The target, a putative phage regulatory protein from Escherichia coli: METVLHALKAMGKANSVELAARLDISREEVLNELWELKKNGVVDKTGHTWFLAVEGESRVTEERPVKSETQDMLTEEVAPKVSADMMIEFISQEGAKTCEEIAGKFGVTTRKVASTLAVVTATGRLARVNQNGKFRYCMPGVIYQQIRKPRR

The starting design, an 86-residue minibinder: SDEEMFNLIAYIVKNPGFSKDELEALEKMVASDDFDDALLKGTVRAMRLALMDYMPYDDAKRVAEKMREFIEFYKMMEAAEEANHN

Structure prediction before any mutation:
Amino acid sequence: METVLHALKAMGKANSVELAARLDISREEVLNELWELKKNGVVDKTGHTWFLAVEGESRVTEERPVKSETQDMLTEEVAPKVSADMMIEFISQEGAKTCEEIAGKFGVTTRKVASTLAVVTATGRLARVNQNGKFRYCMPGVIYQQIRKPRR
Amino acid sequence: SDEEMFNLIAYIVKNPGFSKDELEALEKMVASDDFDDALLKGTVRAMRLALMDYMPYDDAKRVAEKMREFIEFYKMMEAAEEANHN
Repeated sequence: METVLHALKAMGKANSVELAARLDISREEVLNELWELKKNGVVDKTGHTWFLAVEGESRVTEERPVKSETQDMLTEEVAPKVSADMMIEFISQEGAKTCEEIAGKFGVTTRKVASTLAVVTATGRLARVNQNGKFRYCMPGVIYQQIRKPRR
Repeated sequence: SDEEMFNLIAYIVKNPGFSKDELEALEKMVASDDFDDALLKGTVRAMRLALMDYMPYDDAKRVAEKMREFIEFYKMMEAAEEANHN
């Protein structure tokens, strides 16, 4: 019976769904093993993609491709993946925005905006204020880095 | 629901003491289709499994359990909306 590590080695890299399909076991079983292997330094991940960490396959790579890794990949797809960082940058440049304005800017639903910004707002990377009877997302520095708020 | 999302996130952020890296992982997860799919399935197990692409089992289990009441509430709200045809 093939192990998760053996399958990953054969595939080179894979996500948990691909490994589960190849091994004909549940994704839960695959993920439990992958995290155990990662804890032991055997595998690593980037996003949802898993690969061998200490295999050494990539060790020499860092010295070879010294020049071009930045130009080709960035322009290949222009994949407009919406992220909290993109929304924060938009608000930083243009000021406070409603959920609807952000949704319109990025071509996503207001629900997607809310879920995308929920953690960053809860952790203080962004703030939400009530303006004109409507909530707007704004930079956290407005609330807590207001330099011109001497104690009075 | 935007308010429900804020309430869920505030609850998680204030209570569990997650590291900064774990919170960044959660940020990506809740923005992803994985989160939406897990909410649609409406079980704590489905949420834990979705979280396990972002964090190890113990963390994913802790987060999913803290989401339990929200997951159940959201599932009931989705069922009501389907019955109403929008």

The site has two main parts. On one side, the target helix from Thr110 to Thr123 presents the basic Arg111 and Lys112, then a largely nonpolar surface that meets the binder's first two helices. On the other, target Arg27, Glu28, Leu31, Trp35 and His48 offer a mix of charged and hydrophobic groups to the binder's fourth helix.

All complexes here are modeled, and the binding outcomes are predictions drawn from them, not measurements.

## D36Q

After D36Q, the binder is predicted to bind much more loosely. Asp36, in its third helix, forms salt bridges with target Arg111 and Lys112. Glutamine instead hydrogen-bonds to target Ser115, probably a poor exchange for charge pairing beside this basic patch.

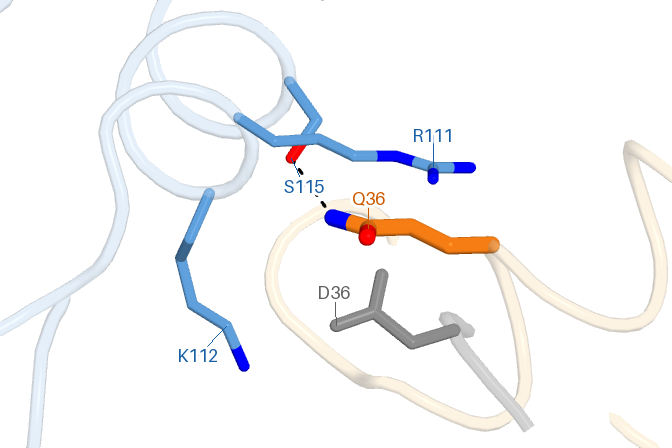
D36Q beside target Arg111, Lys112 and Ser115, with the old side chain gray, the new one orange and target residues blue. These views use one predicted model apiece and draw its polar contacts as dashes; only those that persist from model to model count as bonds in the text.

## E27Y

Following E27Y, predicted binding is sharply reduced. Glu27, in the binder's second helix, lies against target Ala84, Val119 and Val120 and pairs with Arg125. Tyrosine keeps only the Val119 contact. The lost salt bridge and packing seem to outweigh any relief from repulsion by nearby target Asp85.

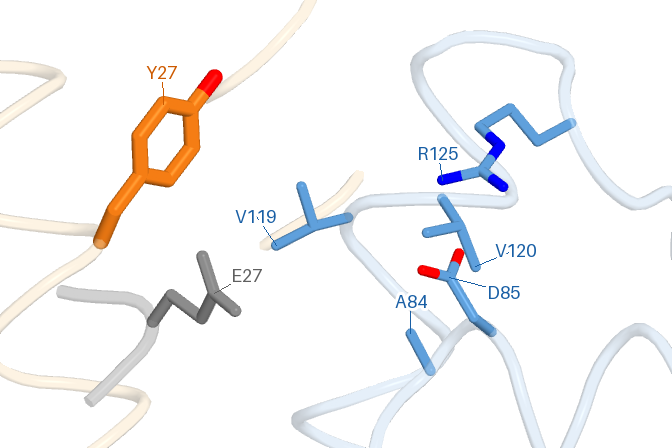
E27Y with target Ala84, Asp85, Val119, Val120 and Arg125.

## L49F

Under L49F, computed affinity goes down. At this fourth-helix position, either residue touches target Glu28 and makes a backbone hydrogen bond with Arg27. Binder Tyr54, however, loses its hold on target His48, so the bulkier ring may unsettle the neighboring interface.

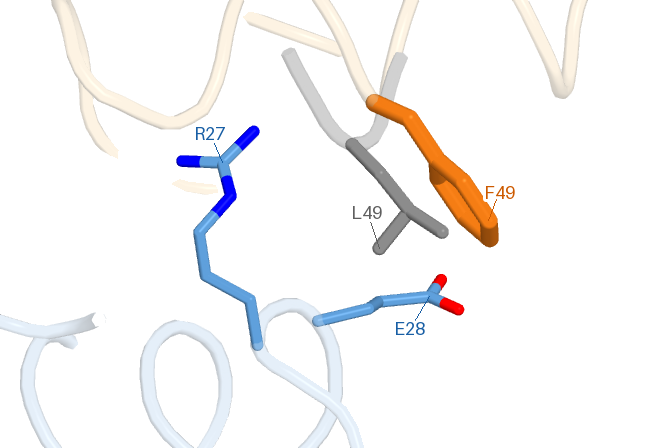
L49F beside target Arg27 and Glu28.

## P16K

In silico, the P16K variant's affinity improves over the starting design. Neither proline nor lysine at this loop position makes lasting contact with the target. Elsewhere, binder Leu23 gains target Thr123, while binder Val30 loses a backbone hydrogen bond to target Ser115. The benefit may be indirect, perhaps from a less constrained loop. This variant becomes the best design so far.

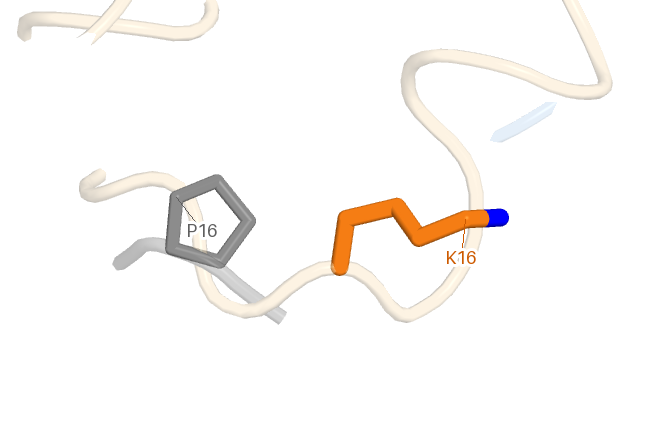
P16K, with the old binder laid onto the new pose and no target residue near enough to draw.

## D33Q

After D33Q, the binder is expected to bind about as before. Asp33, in its third helix, only grazes target Lys112, and glutamine finds no steady partner. Target Arg111 trades its salt bridge with binder Asp36 for one with binder Asp2, which may even out. The swap is not kept.

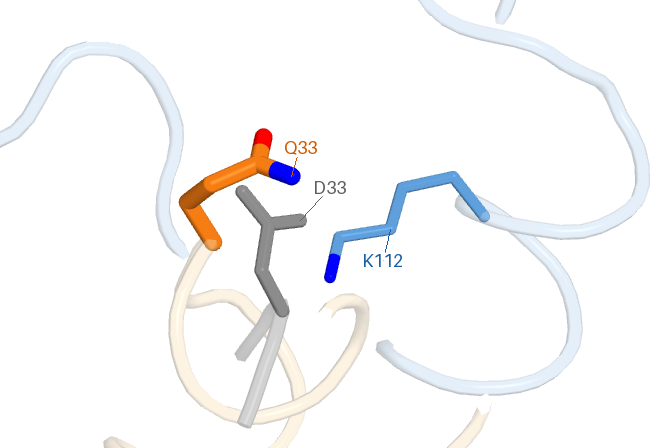
D33Q near target Lys112.

## A31W

Following A31W, modeled binding is greatly weakened. Ala31, in the binder's second helix, rests against target Thr116. Tryptophan reaches further, to target Val82, Ser83, Met87 and Val108, but the salt bridges from binder Glu3 to target Arg128 and binder Asp36 to target Arg111 disappear. Accommodating the large ring may compromise the wider fit.

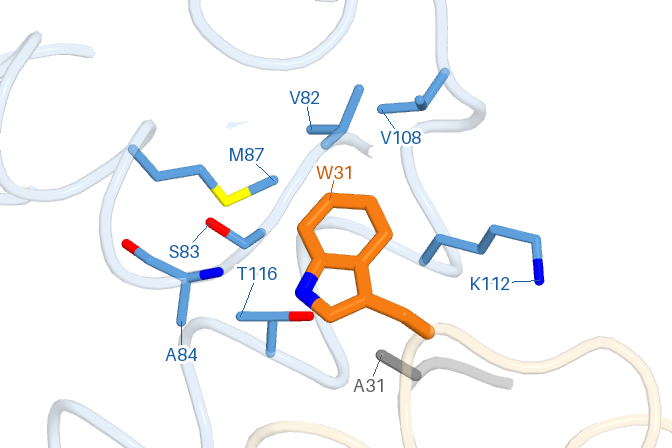
A31W among target Val82, Ser83, Met87, Val108, Lys112 and Thr116.

## F6D

Under F6D, predicted affinity falls steeply. Phe6 projects from the binder's first helix into a patch formed by target Ala118, Thr121, Arg128 and Tyr137. Aspartate touches only target Ala114. A short, charged side chain presumably cannot replace the ring's packing and is costly to withdraw from water.

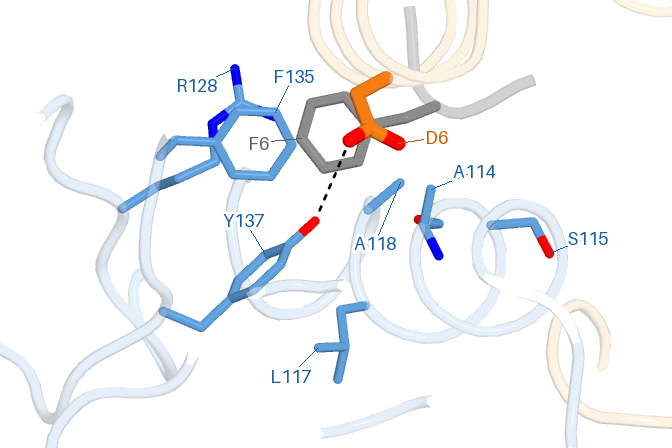
F6D with target Ala114, Ala118, Arg128 and Tyr137.

## R48V

In silico, the R48V variant's affinity drops far below that of the best design so far. Arg48, in the binder's fourth helix, forms a salt bridge with target Glu28, which valine cannot do. That loss is a plausible cause, but the variant yields no reliable bound structure to inspect.

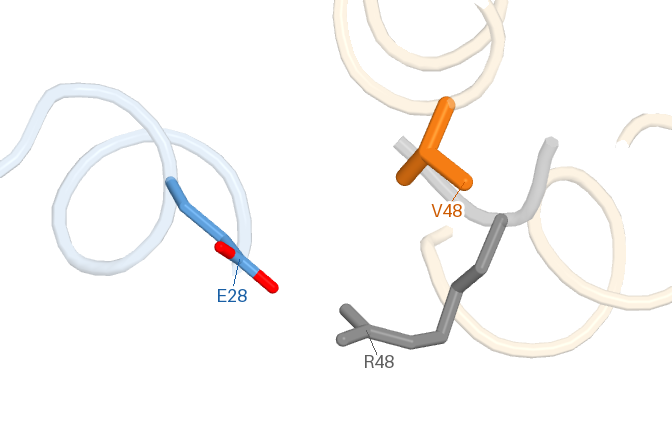
R48V with target Glu28.

## V13N

After V13N, the binder is predicted to hold the target far more loosely. Val13, in its first helix, sits against target Val119. Asparagine only brushes target Ala122, and the binder shifts position. A polar amide appears ill suited to this nonpolar surface.

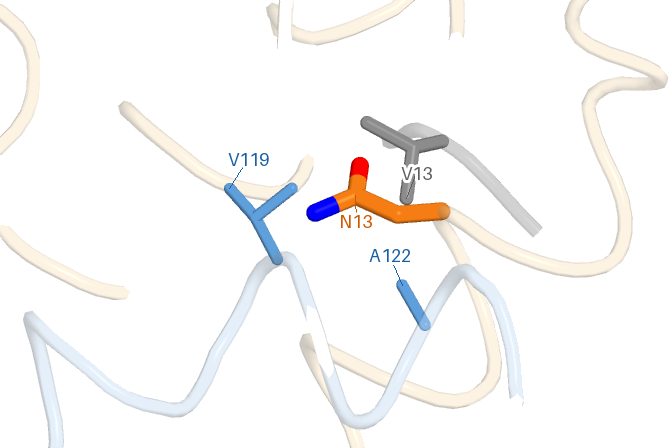
V13N near target Val119 and Ala122.

## A10S

Following A10S, computed binding is essentially unaltered. Ala10, in the binder's first helix, just reaches target Ala118 and Ala122, and serine retains a light touch on Ala122. So marginal a contact seems to tolerate a hydroxyl. Alanine stays.

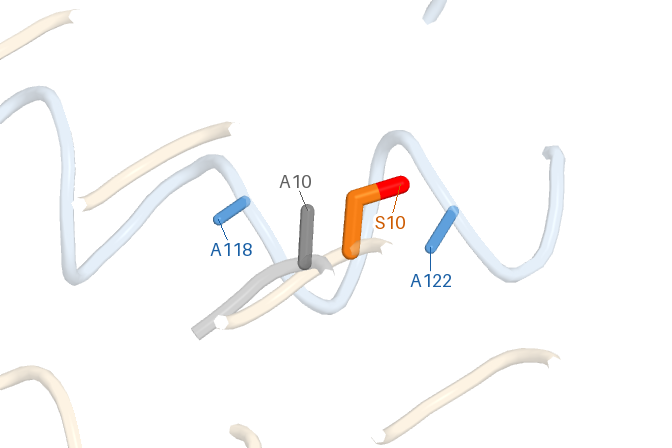
A10S near target Ala118 and Ala122.

## M52K

Under M52K, expected affinity goes down sharply. Met52, in the binder's fourth helix, lies across target Glu28 and Leu31 and makes a backbone hydrogen bond with Trp35. The lysine variant cannot be placed with confidence. Despite the nearby acid, this position probably needs hydrophobic packing more than a positive charge.

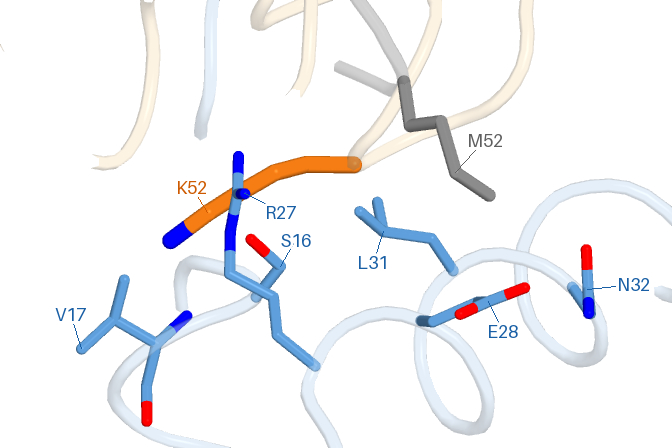
M52K laid onto the earlier design's pose, with target Arg27, Glu28, Leu31 and Asn32.

## Y57K

In silico, the Y57K variant's affinity improves over the best design so far. Tyr57, at the start of the binder's fifth helix, simply leans on target Glu28. Lysine forms a salt bridge with that carboxylate and also contacts target Asn32. Charge complementarity is the likely gain, although distant contacts rearrange too. Y57K is carried forward with P16K.

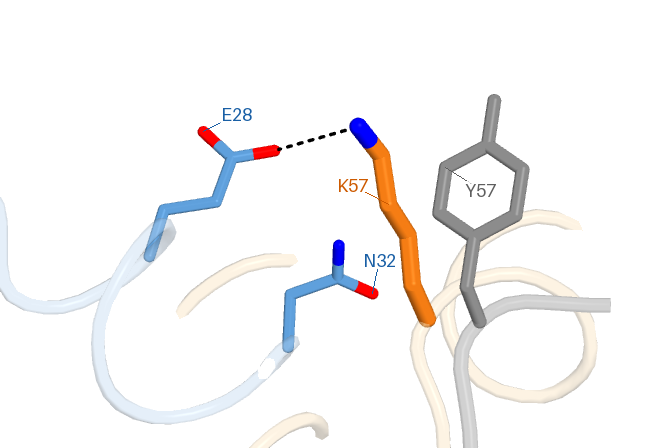
Y57K beside target Glu28 and Asn32.

## K14L

After K14L, the binder is expected to bind much more weakly. Lysine and leucine both touch target Ala122 from the binder's first helix. Binder Asn7 loses its hydrogen bond to target Arg128, but other contacts form, and the size of the drop remains unexplained.

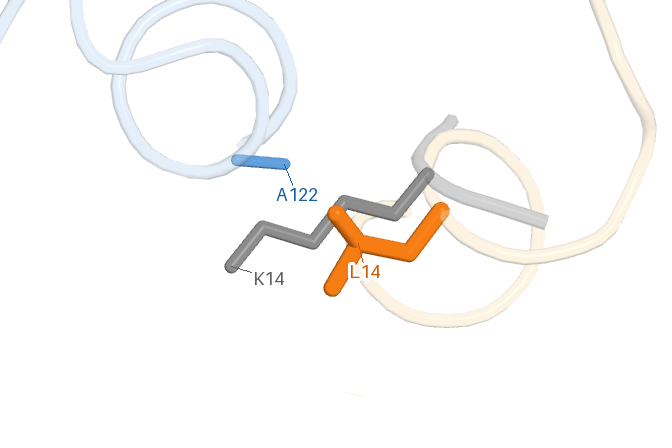
K14L beside target Ala122.

## V13I

Following V13I, predicted binding is reduced. Binder Val13 now contacts target Val119 and Ala122, whereas isoleucine meets only Ala122. Since both side chains are hydrophobic, the result suggests that shape matters here as well as polarity.

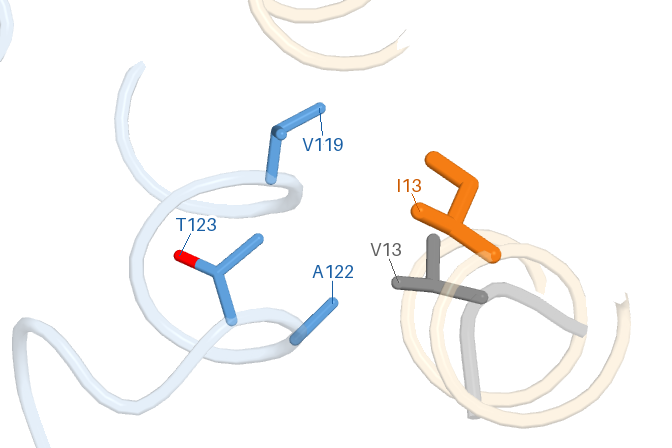
V13I with target Val119, Ala122 and Thr123.

## D53E

Under D53E, modeled affinity holds steady. Asp53, in the binder's fourth helix, pairs with target Arg27, hydrogen-bonds with Ser16 and Lys45, and touches His48. Glutamate preserves this network and adds contact with target Leu31, so either length of acid seems to serve. Aspartate is retained.

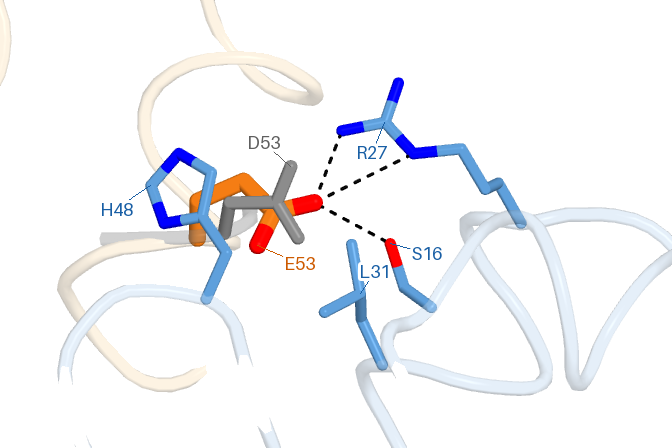
D53E among target Ser16, Arg27, Leu31 and His48.

## E3M

In silico, the E3M variant's affinity declines relative to the best design so far. Either residue at this first-helix position rests on target Phe135. Removing an acid near target Arg128 may hurt, as may the lost salt bridge between binder Glu81 and target Arg111, but gains elsewhere leave the cause unclear.

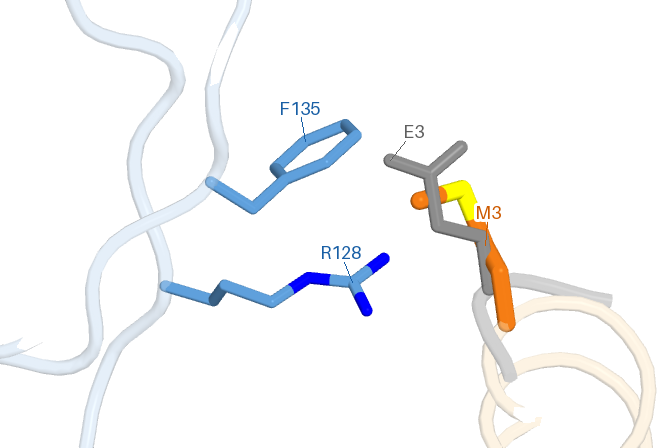
E3M near target Arg128 and Phe135.

## S32Q

After S32Q, the binder is predicted to bind far less tightly. Ser32, in the loop between its second and third helices, makes a backbone hydrogen bond with target Lys112, and glutamine does the same. The contacts do not account for the loss.

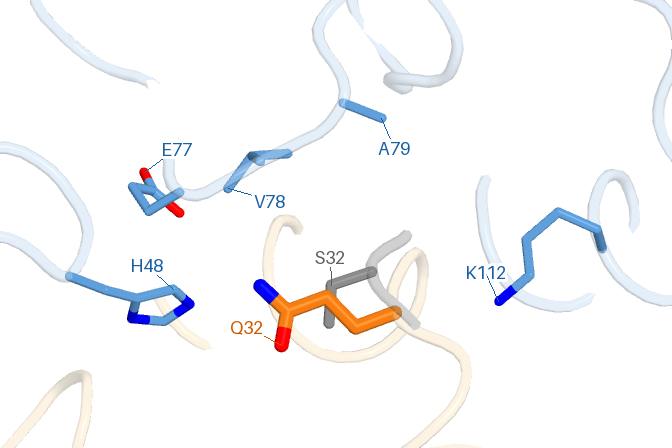
S32Q with target His48, Glu77, Val78, Ala79 and Lys112.

## E27Q

Following E27Q, computed binding is greatly reduced. Binder Glu27 lies against target Val119 and Val120, hydrogen-bonds to Thr123 and pairs with Arg125. Glutamine has nearly the same shape without the charge, and gives no dependable bound arrangement. Together with E27Y, this points to a need for the carboxylate.

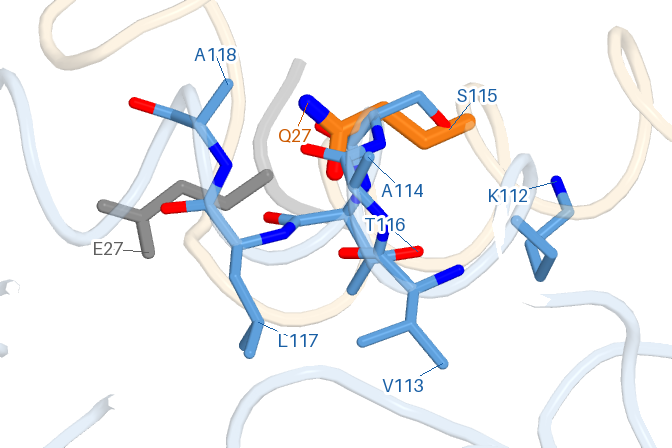
E27Q laid onto the earlier design's pose, with target residues Lys112 through Ala118.

## V13A

Under V13A, predicted affinity goes down. Alanine keeps the binder's contact with target Val119 but no longer reaches Ala122. With isoleucine and asparagine also faring worse, valine appears to offer the size and nonpolar character that suit this spot.

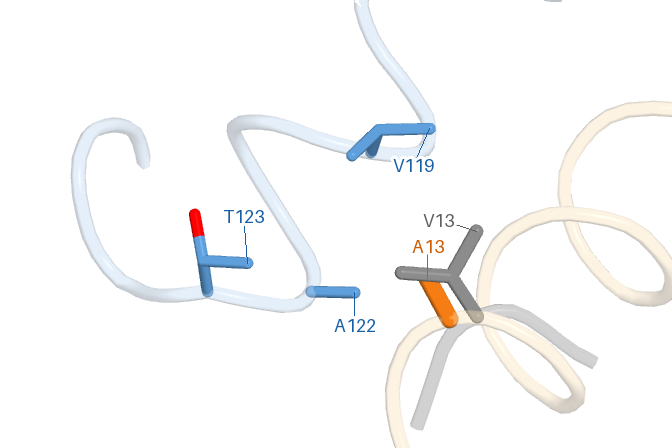
V13A with target Val119, Ala122 and Thr123.

## The resulting design

The best design overall is P16K+Y57K. Its interface is modeled with confidence, and it is predicted to bind far better than the starting design.

Its sequence: SDEEMFNLIAYIVKNKGFSKDELEALEKMVASDDFDDALLKGTVRAMRLALMDYMPKDDAKRVAEKMREFIEFYKMMEAAEEANHN

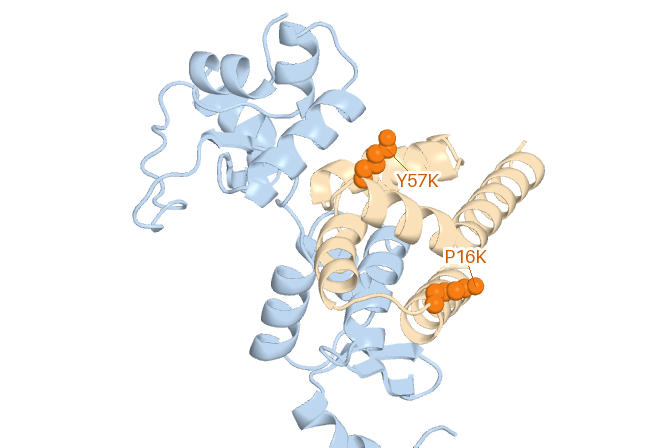
The whole final complex, with the target pale blue, the binder pale orange and the P16K+Y57K side chains as orange spheres.

## What the target wants

Along the target's Ala114 to Ala122 surface, the predictions favor well-fitted nonpolar side chains: a large hydrophobic ring at binder position 6 and valine at 13. Against target Leu31, they favor methionine over a charged residue at binder position 52.

Around these patches, they favor complementary charges. Binder Glu27 pairs with target Arg125, binder Asp36 with target Lys112, and either acid at binder position 53 with target Arg27. Binder Arg48 and Lys57 both engage target Glu28. For less evident reasons, the predictions also prefer binder Glu3, Lys14, Lys16 and Ser32 to the alternatives tried.

They argue against neutralizing binder positions 27, 36 or 48, placing polar or charged groups at 6, 13 or 52, and adding aromatic bulk at 31 or 49. A side chain that touches more of the target does not necessarily improve predicted binding.